# Fitting a nanobody to the surface of CbiX

The nanobody in this study covered a patch of helices and loops on CbiX, a bacterial protein of cobalamin biosynthesis. The helices presented nonpolar leucines and alanines alongside a few charged side chains, and a neighboring loop offered exposed backbone for hydrogen bonding. All structures and outcomes described here were computed from models of the interface, and none was measured.

Target sequence, possibly a single domain: MAKLLFLGVHGSADPTNAAMPFIMANGAKQAGHEAQIVLANEAVDLLTGPVAENLVPFGWPPFKEILAETLAAKIPIHV

Starting nanobody: QVQLVESGGGLAKPGGSLRLSCVATGTIYFINAMGWYRQAPGKDRELVAEIDVKRTTNYADSVKGRFTISRDDAKNAVYLQMSDLKSEDTAVYYCNIEGPNIRAGLAELYDYWGQGTRVTVSS

Backbone model:
Amino acid sequence: MAKLLFLGVHGSADPTNAAMPFIMANGAKQAGHEAQIVLANEAVDLLTGPVAENLVPFGWPPFKEILAETLAAKIPIHV
Amino acid sequence: QVQLVESGGGLAKPGGSLRLSCVATGTIYFINAMGWYRQAPGKDRELVAEIDVKRTTNYADSVKGRFTISRDDAKNAVYLQMSDLKSEDTAVYYCNIEGPNIRAGLAELYDYWGQGTRVTVSS
């Protein structure tokens, strides 16, 4: 069991990199690790309704679904 | 601060229809789930219908086939179309929205509730 911190710094101009901290935190939690997320720079807006609802990372589910999983898993998101 | 404004309640006859609306206003982050609950006098509040981000719906057995929930994310709104109303549907209906809020720099899921809209079904 590891304690992992994922830093998000990308916003809606780079959808895949914006989603990646959440994707990785969800995966770490599923693997039995402790995960936390810190949002900085352009990523601070990822929790706003319009951004979260419309962000579609290439090759991954819509961000709204990824974020919903993160919140349901109670992974801490520091802003 | 998030405010939920419900509308569309009132009096109906058995077999009639009503459409409930709920619009969320104020500082709104992501909306994870939306739903309608109801509470009849002397009874516990119960789930009527809910809809998630994938638009997957869940209905109470007592309303399946008669009620339809929908959401409009552009308007931050949730609707309940009620058809074939019965006296047993008489209750105060509450809009519920689940989403993150930020306190002391930490985002956590919160439930937001409307003040309720009364639906009365009687002859």

Numbering runs sequentially along each chain and follows no antibody scheme. Target residues are labeled as such, and all others belong to the nanobody.

At the start, all three binding loops (CDRs) met CbiX. In CDR1, F30 lay among target A52, K64, L67, A68 and L71 and made a backbone hydrogen bond to target L47. CDR2 rested against target K64 and E65. In CDR3, G105 and A107 paired backbone to backbone with target V79 and I77, respectively, while nearby side chains covered target L47 and L71. This design was the first lead, and a script chose the changes in each trial.

1. F30L, G105R, L106F and L109I, made together, were strongly disfavored by the calculation. The variant could not be placed reliably on the target, so its contacts were unknown. Removing the F30 ring from its nonpolar surroundings may have mattered, but the CDR3 changes also altered residues that had touched the target.

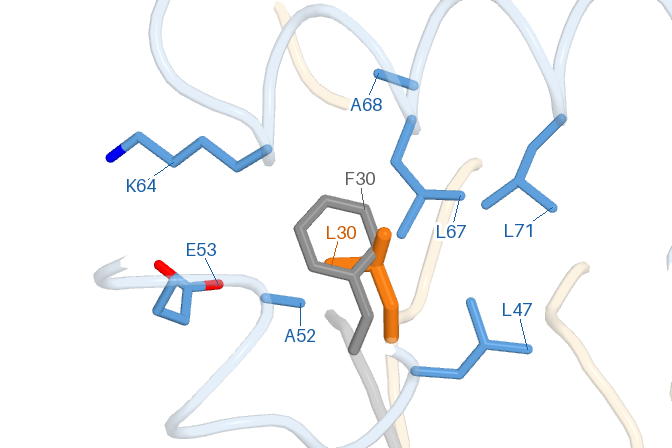
F30L is shown with target L47, A52, K64, L67, A68 and L71, with the old side chain in gray, the new one in orange and target residues in blue. Each close-up shows one of several predicted models, with close polar atoms joined by dashes; some don't hold up in repeat predictions, and the text doesn't count them.

2. The calculation disfavored K54R with L109F. R54 added a salt bridge to target E65, which lysine had only leaned against, and F109 stayed on target L71. Elsewhere, I102 lost contact with target V79. An attractive new charge pair was thus no guarantee of a better interface overall.

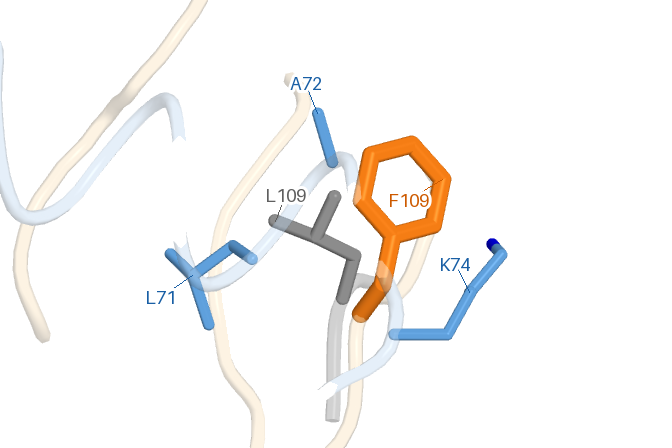
L109F is shown beside target L71, A72 and K74.

3. Pairing I102W with L109F was heavily disfavored. I102 had touched target L47 and V79, and L109 had touched target L71, but no dependable binding geometry remained. Since F109 had allowed a defined complex in trial 2, the added bulk of tryptophan may have been more than this CDR3 could accommodate alongside it.

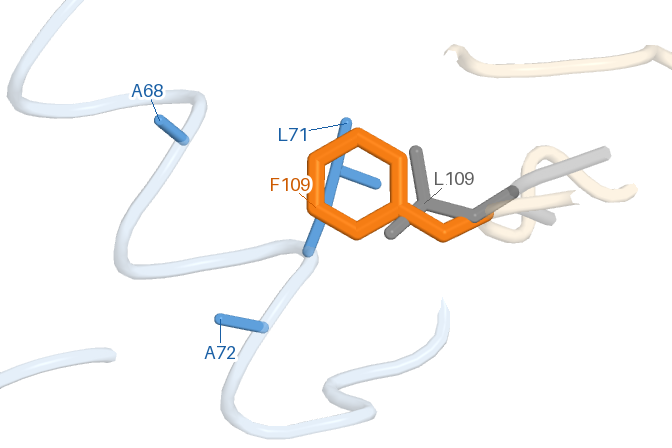
L109F appears with target A68, L71 and A72.

4. On its own, I102E was disfavored. Glutamate still reached target V79 but gave up target L47, and A107 no longer nestled against target I77. A charged group pays a price for leaving water, and these nonpolar neighbors probably offered little in return.

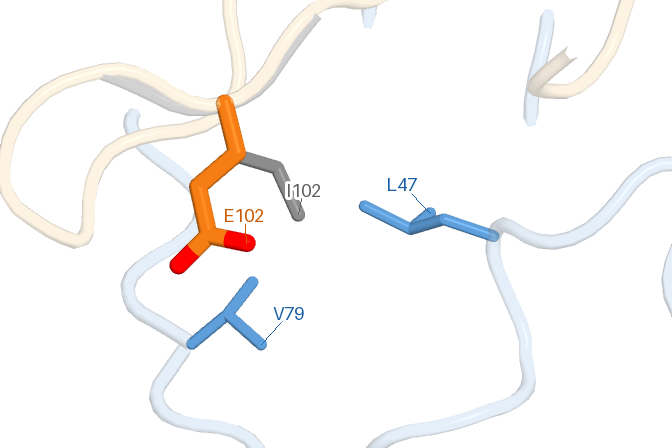
I102E is drawn with target L47 and V79.

5. F30Q plus G105Y was disfavored by a wide margin, and the model found no convincing placement. Glutamine put a polar amide where the ring had met target L67 and L71, while tyrosine replaced a flexible glycine hydrogen-bonded to target V79. Either change could have been responsible.

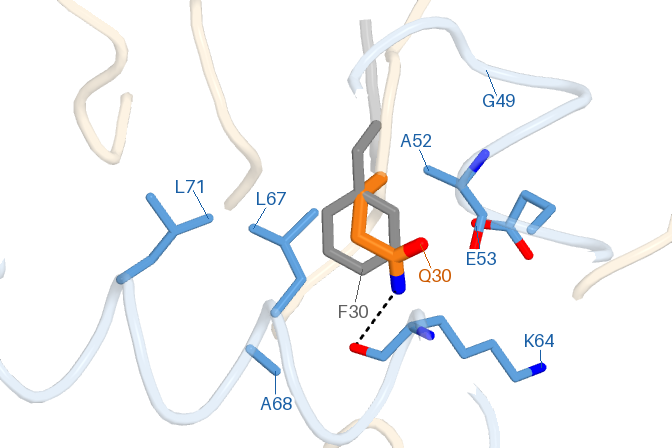
F30Q is shown among target A52, K64, L67, A68 and L71.

6. The combination of I28M, N32S, K54R and A107M was disfavored by the calculation. M107 kept its backbone bond to target I77 and extended to target L47 and L71, and R54 again formed a salt bridge with target E65. However, M28 lost a faint contact with target G49, S32 only grazed target A68, and L106 left target H78. R55 moved away from the like charge of target K64, but F30 lost its backbone bond to target L47. The local gains may have come at the cost of the overall fit.

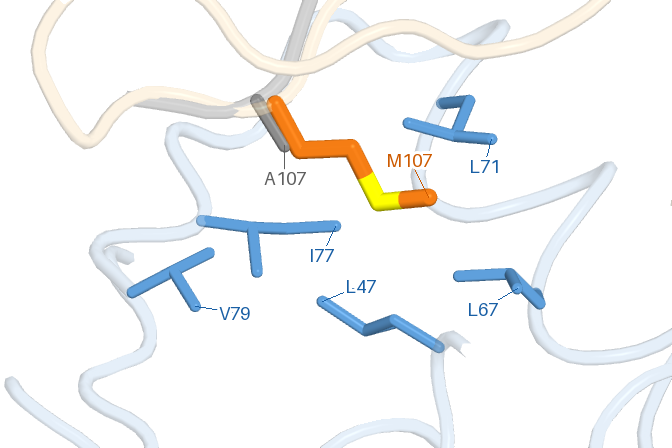
A107M appears with target L47, L67, L71, I77 and V79.

7. A33L, P100L, I102Y and A104G were favored together, and this variant became the current lead. Where proline had touched only target L71, L100 spanned target L47 and L71. Y102 kept isoleucine's partners, target L47 and V79, and positions 33 and 104 had no lasting contact with the target before or after. Broader nonpolar coverage from position 100 was a plausible explanation, although this trial did not isolate it.

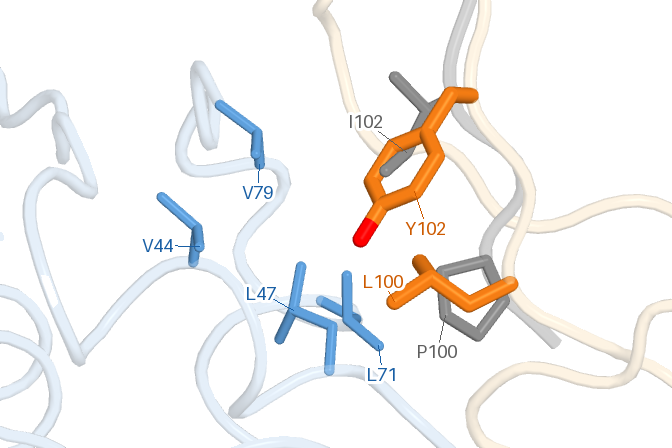
I102Y and P100L are shown with target V44, L47, L71 and V79.

8. R55G was neither favored nor disfavored, so the current lead kept its arginine. Glycine removed a positive charge near target K64 and made no steady contact of its own. The repulsion may have been weak, or its relief may have been offset by a looser loop.

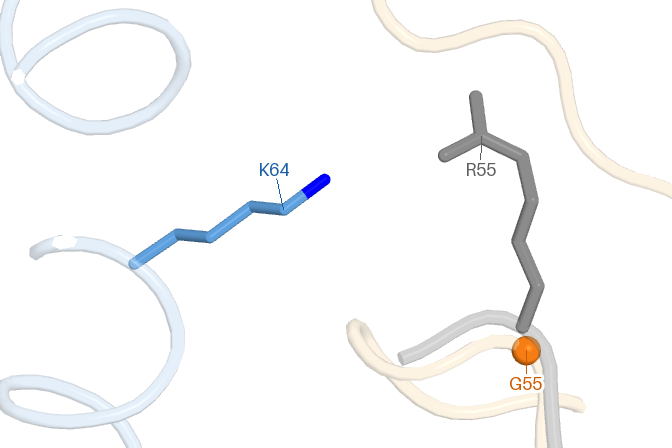
R55G is drawn near target K64.

9. The calculation strongly disfavored the set F30Y, V53F, G105R and L106V. It gave no trustworthy arrangement of the complex. Larger residues at positions 30 and 53, both previously against target K64, could have crowded the helix, but the effects of changing the residues along the target loop could not be separated out.

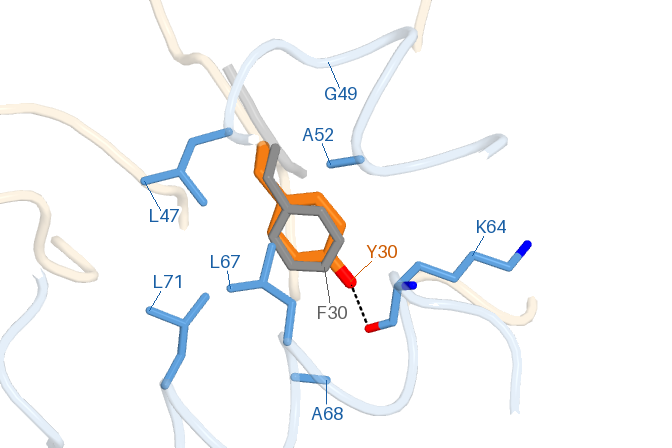
F30Y is shown among target L47, A52, K64, L67, A68 and L71.

10. L109Y alone was sharply disfavored. Leucine had rested on target L71, whereas the tyrosine variant had no reliable position on CbiX. This suggested that the site had little tolerance for a long aromatic side chain with a polar tip.

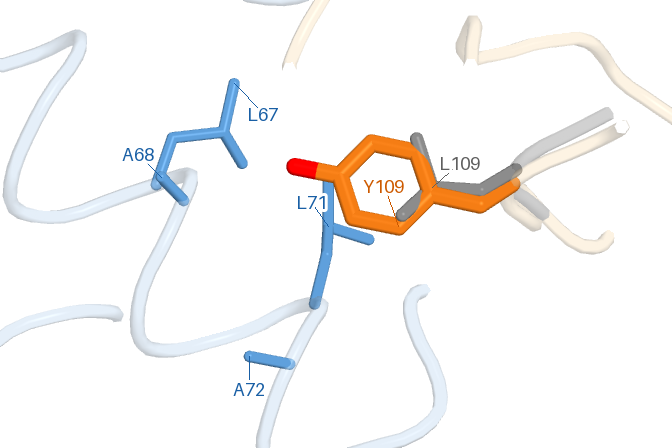
L109Y appears beside target L67, A68, L71 and A72.

11. R55K with L100N was strongly disfavored by the calculation. K55 made no lasting contact, and N100 merely brushed target L47 and L71, which leucine had covered. Because removing the arginine had been neutral in trial 8, the likelier cause was the polar asparagine facing those leucines.

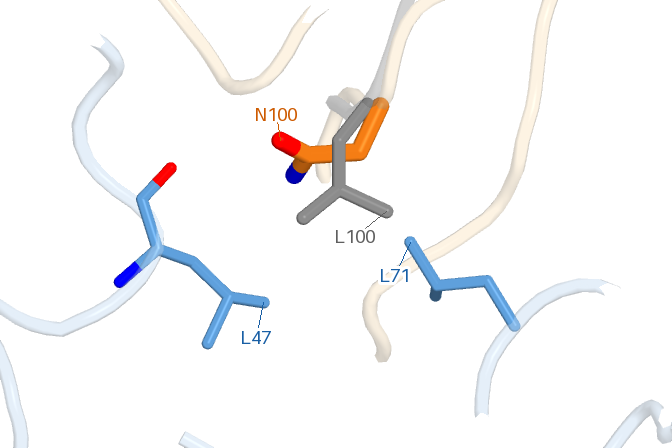
L100N is drawn with target L47 and L71.

12. Introducing L106R and L109R was heavily disfavored, and no credible binding mode emerged. L106 had lain against target P76 and H78, and L109 against target L71. Long, charged side chains probably suited this surface poorly, as none of those partners offered a negative charge.

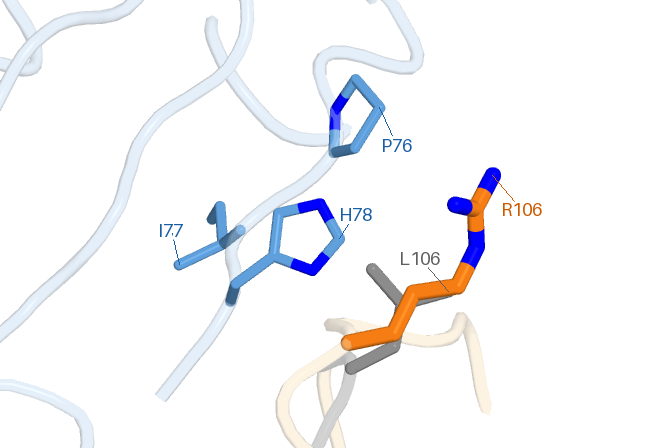
L106R is overlaid on the earlier design's pose, with target P76, I77 and H78.

13. The calculation disfavored A107V. Valine preserved both the backbone bond and the contact with target I77 and also reached target L47, while F30 lost touch with target A68. As with methionine in trial 6, a larger residue gained contact without helping the design, perhaps because it nudged neighboring parts of the interface.

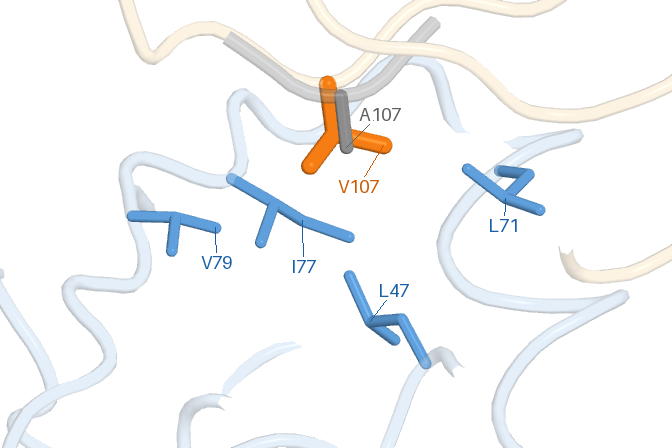
A107V is shown with target L47, L71, I77 and V79.

14. Y29T, F30E, V53H and K54Y were disfavored by a large margin, leaving the nanobody's placement uncertain. Y29 had touched target T48, and the other replaced residues had lined the helical surface. A negative charge in the largely nonpolar site of F30 was one reasonable suspect among several.

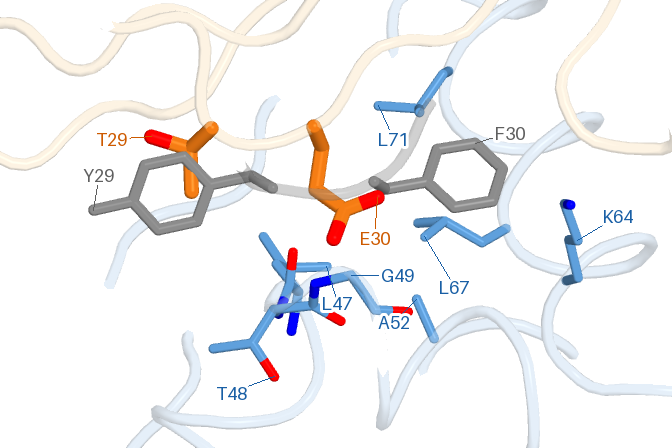
F30E and Y29T appear with target L47, T48, A52, K64, L67 and L71.

15. By itself, F30I was strongly disfavored. Phenylalanine had reached across target A52, K64, L67, A68 and L71, but with isoleucine the model could not settle on a complex. Being nonpolar was apparently insufficient here, and the size and flat shape of the ring seemed to matter.

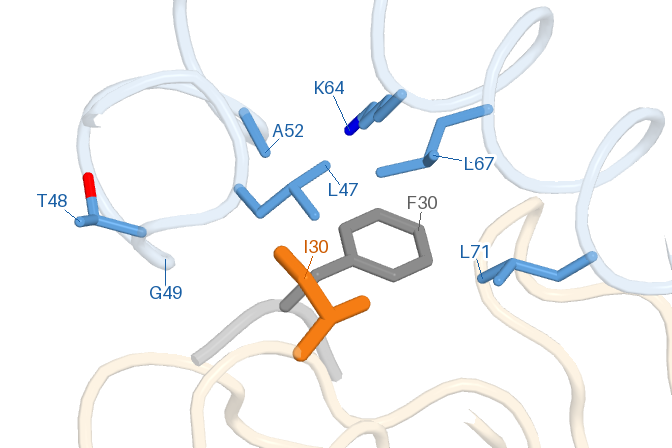
F30I is drawn among target L47, A52, K64, L67 and L71.

16. The calculation favored I28N with L100I, and both changes entered the current lead. I28 had made no steady contact in the previous lead, whereas N28 formed a backbone-to-backbone hydrogen bond with target G49. Since that bond used main-chain atoms, any help from the asparagine side chain was presumably indirect, through loop shape. I100 still covered target L47 and L71, though F30 slipped away from target A68. Neither change could be credited alone.

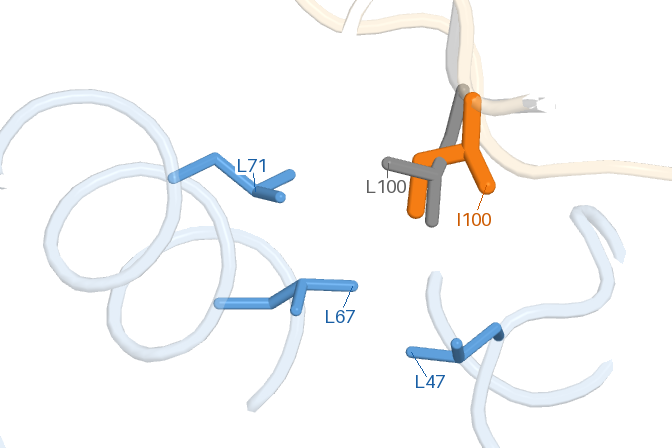
L100I is shown with target L47, L67 and L71.

17. L106F was disfavored relative to the current lead. The ring kept target P76 and H78 and added target I77, while Y29 gained target L47 and F30 regained target A68. A107, however, lost its close fit against target I77. The ring may have displaced its neighbor, but the contacts did not clearly explain the result.

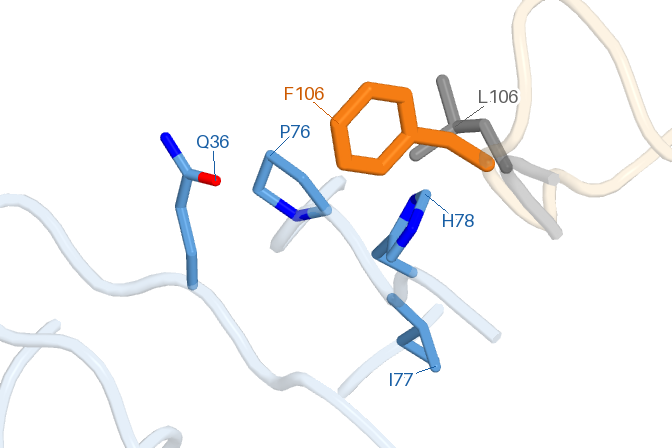
L106F appears with target Q36, P76, I77 and H78.

18. Y102W together with G105A was greatly disfavored. W102 still lay on target L47 and V79, and A105 retained the backbone bond to target V79, so the contacts gave no explanation. Crowding by tryptophan and backbone strain from losing glycine were both possible.

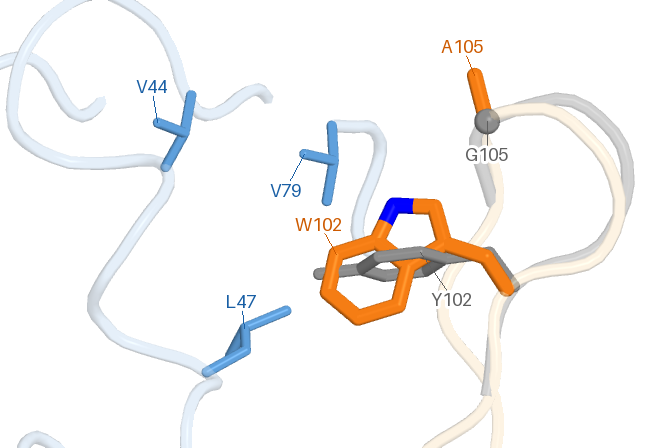
Y102W and G105A are drawn with target V44, L47 and V79.

19. Y102I, a return to the starting residue, was favored by the calculation and carried forward. Isoleucine kept target V79 but let go of target L47, which Y29 now touched, and L106 lost target H78. The smaller side chain may have let CDR1 settle closer. The result also suggested that tyrosine had been a passenger in trial 7, kept because of the changes that came with it.

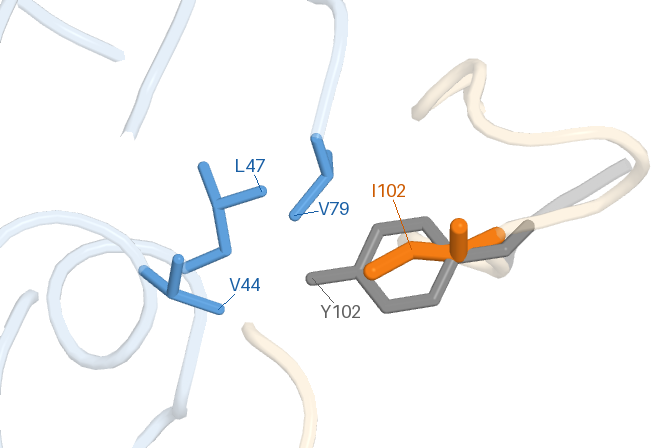
Y102I is shown beside target V44, L47 and V79.

The design from trial 19 was the best overall. It differed from the start by I28N, A33L, P100I and A104G, was strongly favored over it, and had a confidently predicted interface.

Final nanobody: QVQLVESGGGLAKPGGSLRLSCVATGTNYFINLMGWYRQAPGKDRELVAEIDVKRTTNYADSVKGRFTISRDDAKNAVYLQMSDLKSEDTAVYYCNIEGINIRGGLAELYDYWGQGTRVTVSS

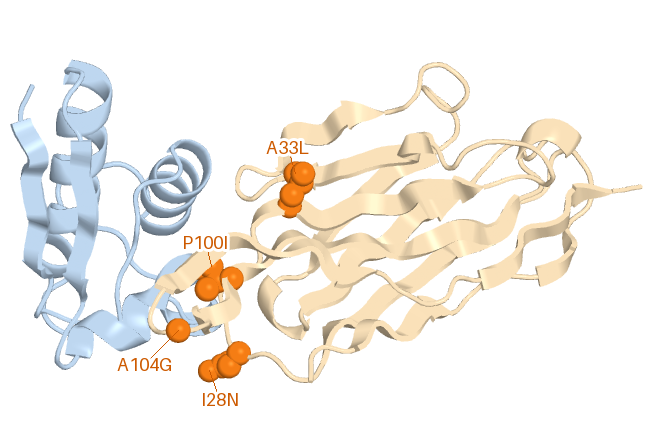
The whole final complex is shown with the target in pale blue, the nanobody in pale orange and the side chains that differ from the start as orange spheres.

On this surface of CbiX, the predictions favored well-fitted nonpolar side chains around target L47 and L71, flanked by backbone hydrogen bonds. They preferred phenylalanine at position 30, where every variant with a replacement fared far worse. In CDR3 they favored isoleucine or leucine at 100 to span the target leucines, isoleucine at 102 against target V79, leucine at 106 on target P76, and leucine at 109 on target L71.

The favored backbone bonds ran from N28 to target G49, F30 to target L47, G105 to target V79 and A107 to target I77. Small residues at 105 and 107 looked safest, although G105 was never changed alone. V53 and K54 covered the charged edge at target K64 and E65, where adjusting the nanobody's charges brought no evident predicted gain. The predictions argued against charged or small polar side chains at the nonpolar positions, and against extra bulk at 102, 106, 107 and 109, even when it added contacts.